# Refining a minibinder against a GP88 family protein

The starting design is an 86-residue minibinder that lays two helices and their connecting loop against a GP88 family protein from the Bacillus cereus group.

Target sequence: MKVKDTFIWSLPPLKTCPGATAACKKSCYAKKAYLAYPSAKKAWEHNDLLTWHADFVEIITNWLNGELNSRRKTSKFKYFRIHESGDFYNQRYLDQWKEIARRFPGIKFLAYTKSGWLDFSNCPENLMIRVSIWEDTNPRLVKNVVDELPRAIMDGMEEKGKTFHCKPTYKCHECRFCWDSQNDVKFSLH

Starting design: NEIRKRYDFLQRRLMQRMQGTDDDEEFERLMELVEALDRSFDKFAEFAFASTGSGDDDDDDDASDATAEIKARFWALFRRIEAILN

This is the structural model for those sequences.
């Protein structure tokens, strides 16, 4: 688990990221983990298959209910990171996560996405979606979301307002900016 | 699964072309193809897993006809998009 006290859901990188840019593909950290760790690869490939299942929302609902009923987790696990690897590959899959988030209003969900052509309307208030912008992002792909969603930008990109600079020394379980704030976030490639 | 692999591949090729175009008309045509491909894949996925409790074997004639039509439409769309991209 890369972030303490946080639920994590991942898919295989790149093949589930249709919006990935050339720069993003070059720097994909999740690809290194996917290739280096067979257990992560197997788990993420299984997750991808689950997203096709007609009962995907129910499967995740039951899993989360089981996790939340654990005594060790009931007071600490109020955060969920969707896609530490992977992305919303199409509208049906995105809508499934909207429904999951609606069922768990006590959990704050976070996802970064390059899938700017999808419809992010009617997201529940506990689902934070940040649009990832890289130097080679085609503005046409994000035109419908760039003024509606908070951004996640890389170092060197132009800031449009107050922007939180995420430093490598920050611990996400103490910070929680990406879950809690509507302001943009800027990441370093280092 | 072969259809999932072909869906991923073609979707990424469409997106790569859309990332690189400055032509609004080309962008909109490619977006329509992405949406059609997504609908066709989702329809296949729905049928592939619709009968998990009773139709796990691959030898169902009536379900086979509907599934075969959905697969045929996906491959026809796949070939059309491939021709446009090549």
């Amino acid at each position: 688990m890369k972030v303490k006290d946080t639920f994590i859901w991942s898919l295989p990188p790149l093949k589930t990221c249709p919006g990935a840019t050339a720069a993003c593909k070059k720097s994909c950290y999740a690809k290194k983990a996917y290739l280096a760790y067979p257990s992560a690869k197997k788990a993420w490939e299984h997750n991808d298959l689950l997203t096709w299942h007609a009962d995907f929302v129910e499967i995740i609902t039951n899993w989360l209910n089981g996790e939340l009923n654990s005594r060790r987790k009931t007071s600490k696990f109020k955060y969920f990171r969707i896609h530490e690897s992977g992305d919303f590959y199409n509208q049906r899959y995105l809508d499934q996560w909207k429904e999951i988030a609606r069922r768990f209003p006590g959990i704050k969900f976070l996802a970064y996405t390059k899938s700017g052509w999808l419809d992010f309307s009617n997201c529940p208030e506990n689902l934070m979606i940040r649009v990832s912008i890289w130097e080679d992002t085609n503005p046409r792909l994000v035109k419908n979301v760039v003024d509606e969603l908070p951004r996640a930008i890389m170092d060197g990109m132009e800031e449009k307002g107050k922007t939180f600079h995420c430093k490598p020394t920050y611990k996400c379980h103490e910070c929680r900016f990406c879950w809690d704030s509507q302001n943009d976030v800027k990441f370093s490639l280092h | 699964n072969e259809i999932r692999k072909r869906y991923d591949f073609l979707q990424r090729r469409l997106m790569q072309r859309m990332q690189g175009t400055d032509d609004d008309e080309e962008f909109e045509r490619l977006m329509e193809l992405v949406e059609a491909l997504d609908r066709s894949f989702d329809k296949f996925a729905e049928f592939a897993f619709a009968s998990t409790g009773s139709g796990d074997d691959d030898d169902d004639d009536d379900a086979s006809d509907a599934t075969a039509e959905i697969k045929a439409r996906f491959w026809a769309l796949f070939r059309r998009i491939e021709a446009i991209l090549n």

The binder's first helix runs from the target's Trp52 past Tyr89 and Pro18 to Asn138. Its loop meets the target's Arg140, and its second helix returns past the target's Trp117, Asn90 and Arg92 to Trp52.

All structures and changes in binding described here come from computation, not experiment. Each variant carries mutations in the binder and is compared with its parent, the best design so far.

## 1. Tyr7 to Glu, Asp22 to Asn, Asp24 to Glu, Ala45 to Lys

In the parent, Tyr7 hydrogen-bonds to the target's Asn90, and Ala45 grazes target Trp52. Target Arg140 forms a hydrogen bond with the Asp22 backbone and a salt bridge with Asp24. The variant ranks far lower. The model cannot place it reliably, so contacts cannot identify the harmful mutation.

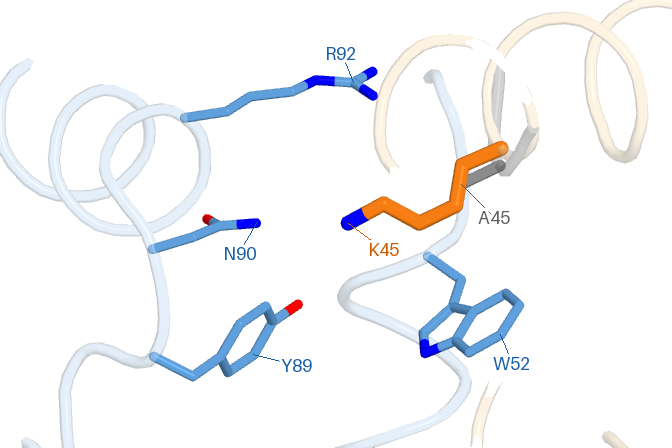
Ala45 to Lys, with the old side chain gray, the new one orange, and target Trp52, Tyr89, Asn90 and Arg92 blue. Dashes in these pictures mark polar contacts in a single prediction; the description keeps to bonds found in a majority of the models.

## 2. Asp8 to His, Asp24 to Glu, Phe47 to Ala, Phe49 to Asn

Asp8 rests against target Lys15, Asp24 pairs with target Arg140, and Phe49 lies on target Trp52. Phe47 makes no lasting contact. Predicted affinity rises, and this variant becomes the parent.

His8 touches the target's Lys15, Thr16 and Tyr89 and hydrogen-bonds to its Asp48. Asn49 bonds to the target backbone at Trp52, while Glu24 only brushes Arg140. Replacing an acid near Asp48 with a hydrogen-bond donor plausibly helps, although no mutation is isolated here.

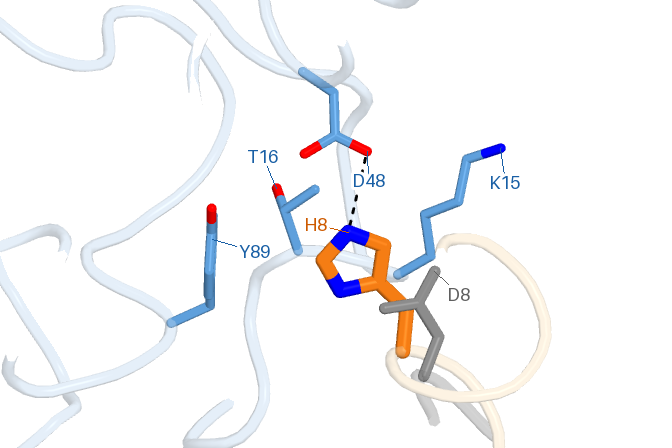
Asp8 to His, with target Lys15, Thr16, Asp48 and Tyr89.

## 3. Arg4 to Leu, Tyr7 to Asn, Glu24 to Arg

Arg4 forms salt bridges with the target's Glu45 and Asp48, Tyr7 contacts its Tyr89 and Asn90, and Glu24 lies near its Arg140. The combination is predicted to be severely damaging. No dependable bound structure emerges, leaving the cause unresolved.

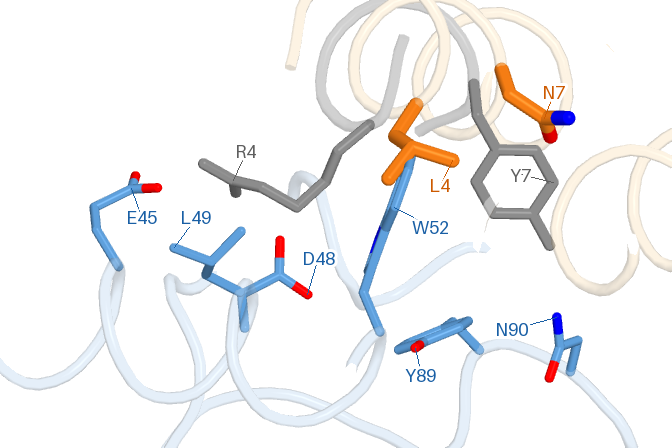
Arg4 to Leu and Tyr7 to Asn, overlaid on the parent's pose beside target Glu45, Asp48, Trp52, Tyr89 and Asn90.

## 4. Arg4 to Ile, Gln11 to Asn, Arg12 to Tyr

Arg4 pairs with the target's acids, and Arg12 leans on target Lys15. Gln11 spans from target Pro18 to a hydrogen bond with the backbone of target Tyr89. Predicted affinity falls sharply.

Ile4 touches only target Trp52, Asn11 loses Pro18, and Tyr12 settles on the target's Leu14, Cys17 and Pro18. The binder's His8 also leaves Lys15 and Thr16, suggesting that the mutations together unseat the first helix.

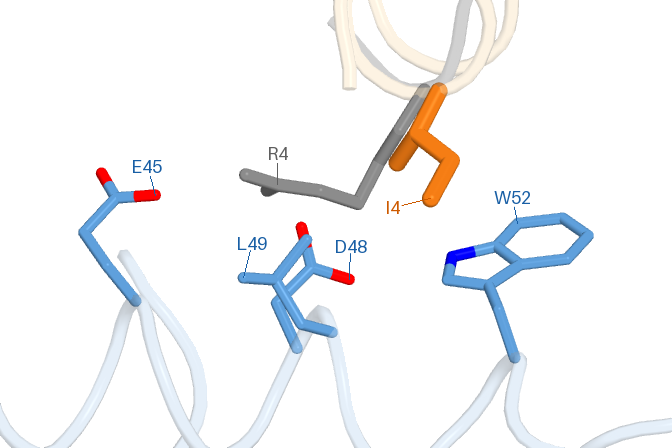
Arg4 to Ile, with target Glu45, Asp48, Leu49 and Trp52.

## 5. Ile3 to Val, Asp22 to Glu, Phe41 to Val, Asp42 to Pro

Ile3 skims target Trp52, and Phe41 packs against it. The Asp22 backbone bonds to target Arg140, while Asp42 hydrogen-bonds to target Asn90 and pairs with target Arg92. This variant is less likely to bind, by the model.

Pro42 still touches Arg92 but makes neither polar interaction, and Glu22 loses the backbone bond. Proline, which lacks an amide hydrogen, may also disturb the second helix.

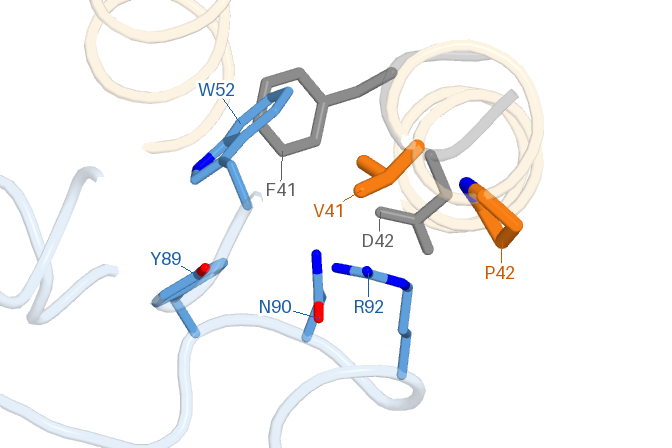
Phe41 to Val and Asp42 to Pro, with target Trp52, Tyr89, Asn90 and Arg92.

## 6. His8 to Leu

His8 sits among the target's Lys15, Thr16, Asp48 and Tyr89, hydrogen-bonding to Asp48. This single mutation is predicted to be strongly deleterious. Leu8 retains only Tyr89. The site is lined with charged and hydroxyl-bearing residues, which a hydrocarbon side chain probably cannot satisfy.

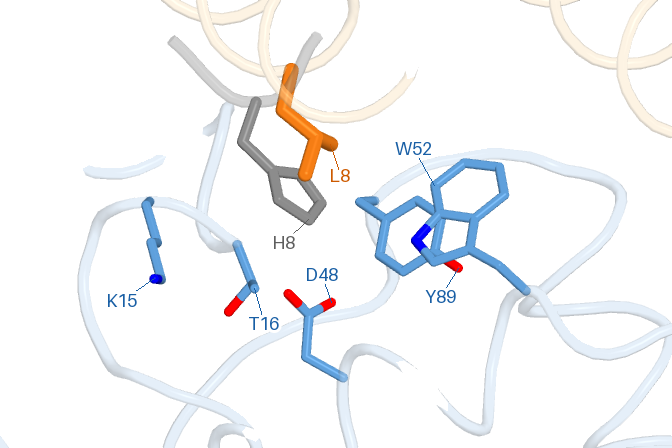
His8 to Leu, with target Lys15, Thr16, Asp48 and Tyr89.

## 7. Tyr7 to His

Tyr7 lies against target Tyr89 and hydrogen-bonds to target Asn90. The variant ranks far below the parent. His7 makes no steady contact with the target. Although also aromatic and polar, histidine seems too short to reach the partners that tyrosine does.

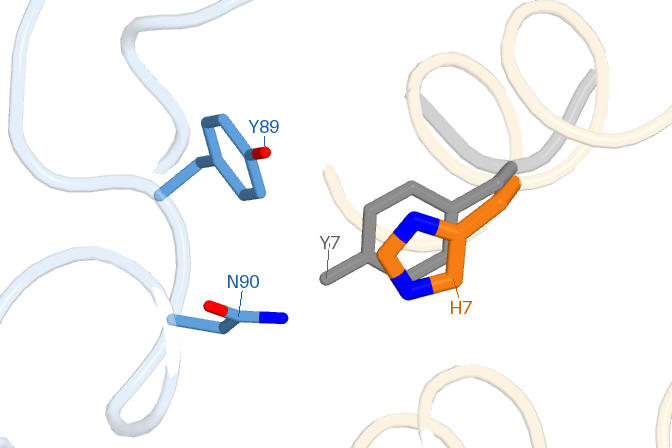
Tyr7 to His, with target Tyr89 and Asn90.

## 8. Met18 to Ala

Met18, near the end of the first helix, bonds to target Asn138 through its backbone. The mutation is predicted to be beneficial and is carried forward.

Ala18 scarcely meets Asn138, but the binder's Thr21 gains a backbone hydrogen bond to target Arg140, and its Met31 reaches target Leu141. A small, helix-favoring residue may let this end of the binder settle better.

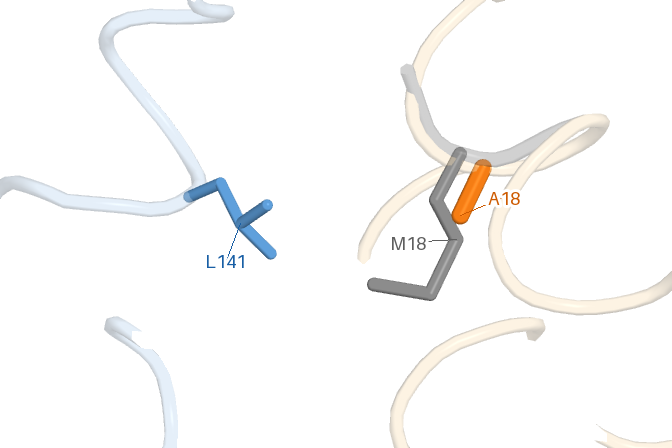
Met18 to Ala, with target Leu141.

## 9. Met15 to Ile

Met15 covers a hydrophobic patch formed by the target's Pro18, Trp117 and Leu141. The change is predicted to be neutral, and the parent stays. Ile15 keeps Pro18 and Trp117 but misses Leu141. New hydrogen bonds from the binder's Gln16, including one to target Lys25, may compensate.

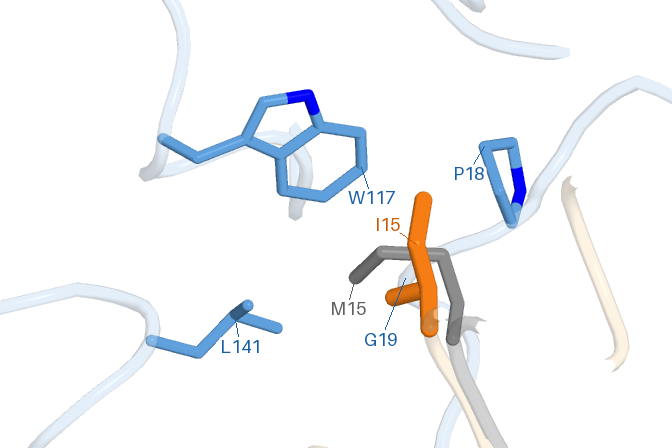
Met15 to Ile, with target Pro18, Gly19, Trp117 and Leu141.

## 10. Glu24 to Arg, Phe41 to Met, Ala48 to Leu

In the current parent, Glu24 forms a salt bridge with target Arg140. Phe41 rests on target Trp52, which Ala48 just reaches. Predicted affinity falls.

Arg24 loses the salt bridge, Met41 stays on Trp52, and Leu48 finds no stable partner. Charge reversal beside Arg140 and removal of an aromatic ring beside Trp52 are both possible causes.

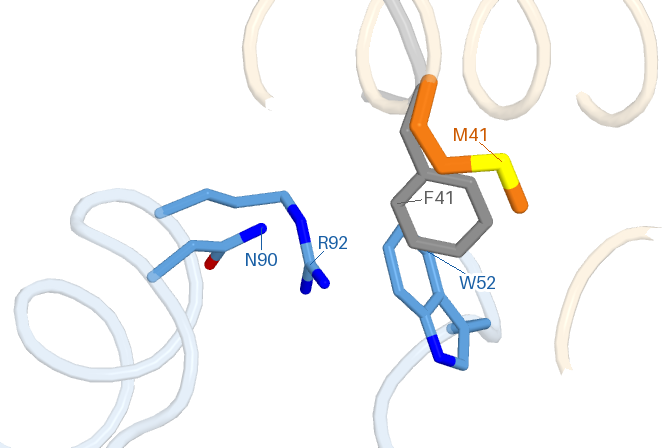
Phe41 to Met, with target Trp52, Asn90 and Arg92.

## 11. Arg4 to Ile, His8 to Trp, Gln19 to Leu, Asp22 to Asn

Arg4 and His8 both engage target Asp48. Gln19 hydrogen-bonds to the backbone of target Ala20, and the Asp22 backbone to target Arg140. The variant ranks lower.

Ile4 keeps only target Trp52 and Trp8 only target Tyr89. Leu19 loses the Ala20 bond, whereas Asn22 preserves its backbone contact. The lost hydrogen bonds at positions 8 and 19 are a reasonable, though unproven, explanation.

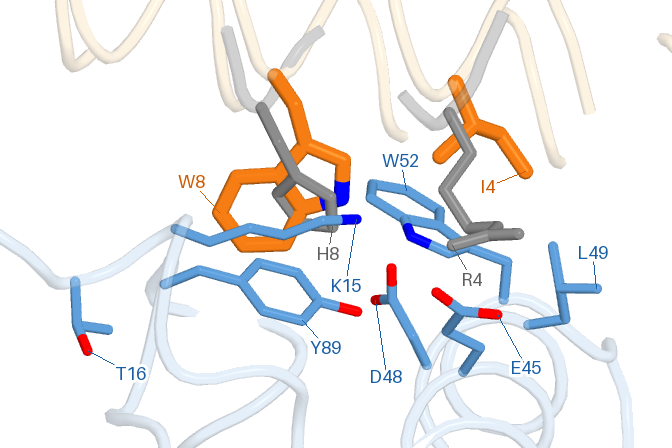
His8 to Trp and Arg4 to Ile, with target Lys15, Glu45, Asp48, Trp52 and Tyr89.

## 12. His8 to Glu, Met15 to Ile, Thr21 to Tyr, Phe27 to Tyr

His8 occupies the polar site by target Asp48, and Met15 the hydrophobic patch. The Thr21 backbone and Phe27 ring both meet target Arg140. The set is predicted to be tolerated, with no gain, and is not kept.

Glu8 puts a like charge near Asp48, so the contacts do not readily explain this result. New hydrogen bonds to the target backbone, from Tyr27 to Arg140 and from Arg12 to Lys15, may offset the repulsion.

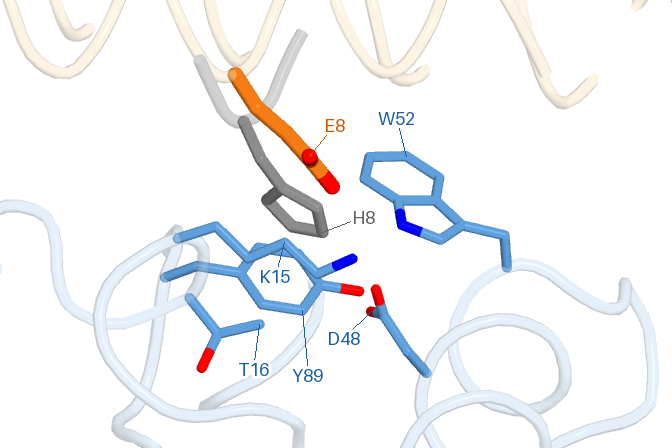
His8 to Glu, with target Lys15, Thr16, Asp48 and Tyr89.

## 13. Asp42 to Asn

Asp42 makes a hydrogen bond to target Asn90 and a salt bridge to target Arg92. Predicted affinity is essentially unchanged, and the parent is retained. Asn42 keeps the hydrogen bond and still touches Arg92. The charge appears dispensable, perhaps because the binder's Glu46 takes over the salt bridge.

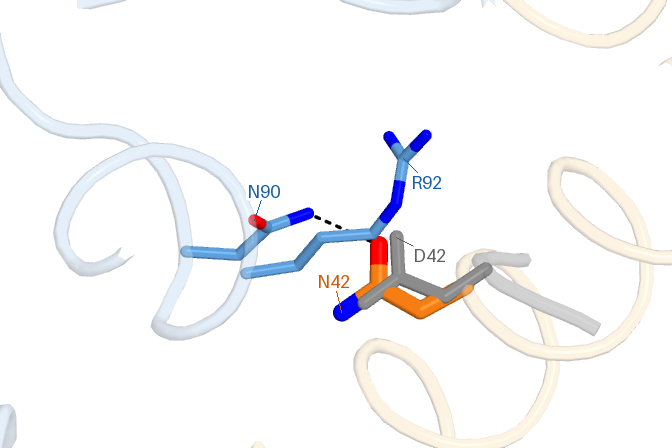
Asp42 to Asn, with target Asn90 and Arg92.

## 14. Arg4 to Ile, Arg12 to Ala, Ala45 to Ile

Arg4 pairs with target Glu45 and Asp48 and, like the binder's Ala45, touches target Trp52. Arg12 lies on the target's Leu14 and Lys15, close to its positively charged Lys25. The variant ranks higher and becomes the parent.

Ile4 and Ile45 both contact Trp52, now joined by the binder's Tyr7, while Ala12 has no steady partner. Hydrophobic packing around the tryptophan and relief of repulsion near Lys25 may together outweigh the lost salt bridges.

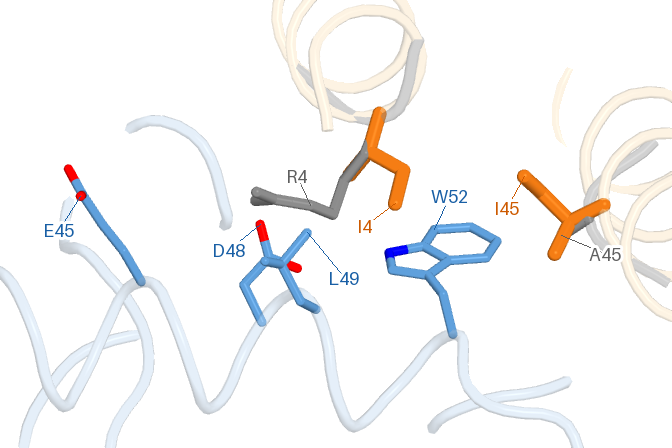
Arg4 to Ile and Ala45 to Ile, with target Glu45, Asp48, Leu49 and Trp52.

## 15. Gln11 to Asn

Gln11 touches target Pro18 while hydrogen-bonding to the backbone of target Tyr89. Shortening it is predicted to be damaging. Asn11 keeps the bond but loses Pro18, and the binder's Asp38 and Asp42 lose interactions with target Asn90. Glutamine's extra methylene probably lets it reach both partners without displacing its neighbors.

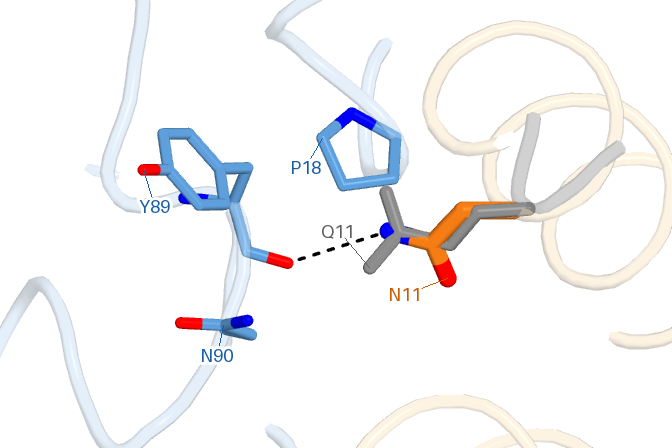
Gln11 to Asn, with target Pro18, Tyr89 and Asn90.

## 16. His8 to Leu, Asp22 to Glu, Asp38 to Phe, Asp42 to Ile

His8 bonds to target Asp48, the Asp22 backbone to target Arg140, and Asp42 to target Asn90, which Asp38 also touches. By the model, this variant is less likely to bind.

Glu22 keeps its bond, and Phe38 spreads across the target's Asn90, Gln91 and Arg92, but Leu8 and Ile42 lose their polar interactions. Leu8 is a likely contributor, given its effect alone.

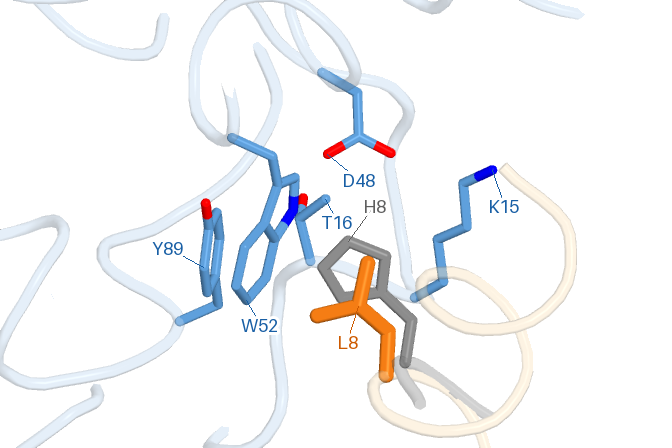
His8 to Leu, with target Lys15, Thr16, Asp48, Trp52 and Tyr89.

## 17. Val34 to Asn, Asp38 to Asn, Glu46 to Asp

Val34 grazes target Trp117, Asp38 touches target Asn90, and Glu46 has no regular partner. The variant ranks level with the parent and is set aside. Asn38 adds a hydrogen bond to Asn90, while the binder's Met15 loses target Leu141. These effects may cancel, or the new bond may merely replace one to water.

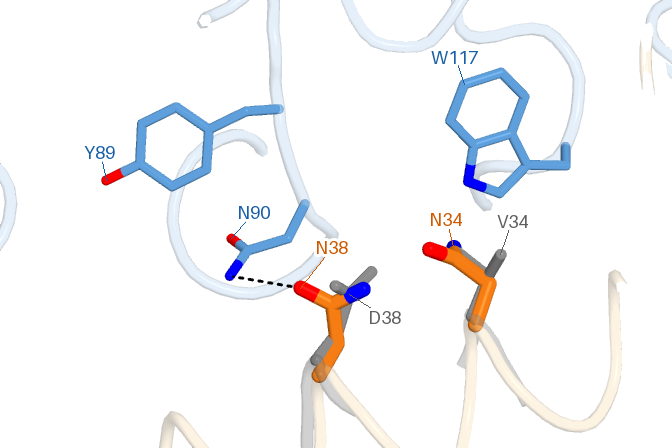
Asp38 to Asn and Val34 to Asn, with target Tyr89, Asn90 and Trp117.

## 18. Tyr7 to Ser, Gln11 to Thr, Gln16 to Tyr, Phe41 to Asp

Tyr7 and Gln11 hydrogen-bond to the target's Asn90 and Tyr89, respectively. Gln16 brushes target Lys25, and Phe41 lies against target Trp52. Predicted affinity falls steeply.

Ser7 and Thr11 lose those hydrogen bonds, Tyr16 adds little, and Asp41 puts a charge against the tryptophan. Several losses probably combine.

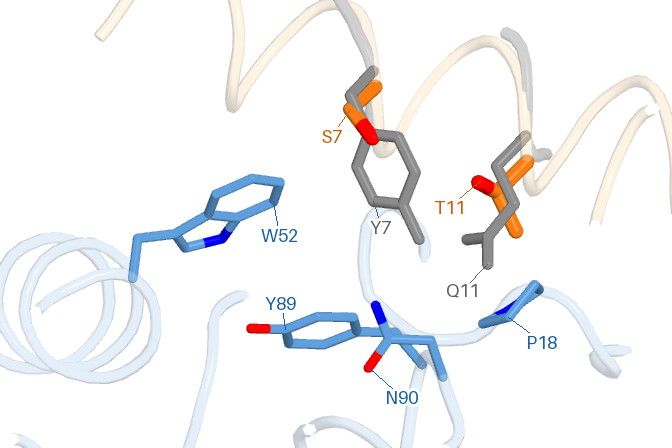
Gln11 to Thr and Tyr7 to Ser, with target Pro18, Trp52, Tyr89 and Asn90.

## The resulting design

Variant 14 is the best overall and ranks far above the start. It carries Arg4 to Ile, Asp8 to His, Arg12 to Ala, Met18 to Ala, Asp24 to Glu, Ala45 to Ile, Phe47 to Ala and Phe49 to Asn.

Final sequence: NEIIKRYHFLQARLMQRAQGTDDEEEFERLMELVEALDRSFDKFIEAANASTGSGDDDDDDDASDATAEIKARFWALFRRIEAILN

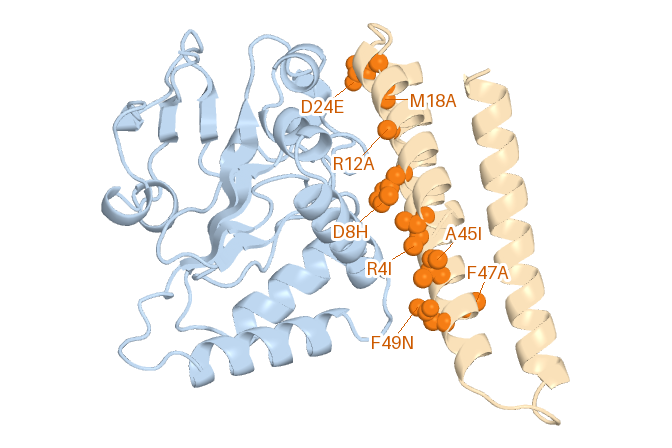
The final complex, with the target pale blue, the binder pale orange and side chains that differ from the start as orange spheres.

## What the target wants from a binder

The predictions most clearly favor polar side chains of the proper reach on the binder's first helix: Tyr7 for target Asn90, His8 for the site around target Asp48, and Gln11 between target Pro18 and Tyr89. They also favor alanine over methionine at position 18.

The favored design surrounds target Trp52 with hydrophobic Ile4, Phe41 and Ile45 and has a small, uncharged residue at position 12, although this evidence comes from combined mutations. Methionine or isoleucine suits position 15 by target Trp117, and aspartate or asparagine suits position 42 by target Asn90.

The predictions argue against shorter side chains at binder positions 7 and 11 and hydrophobic ones at position 8. Less certainly, they disfavor arginine at 24, replacing the phenylalanine at 41, and proline or isoleucine at 42.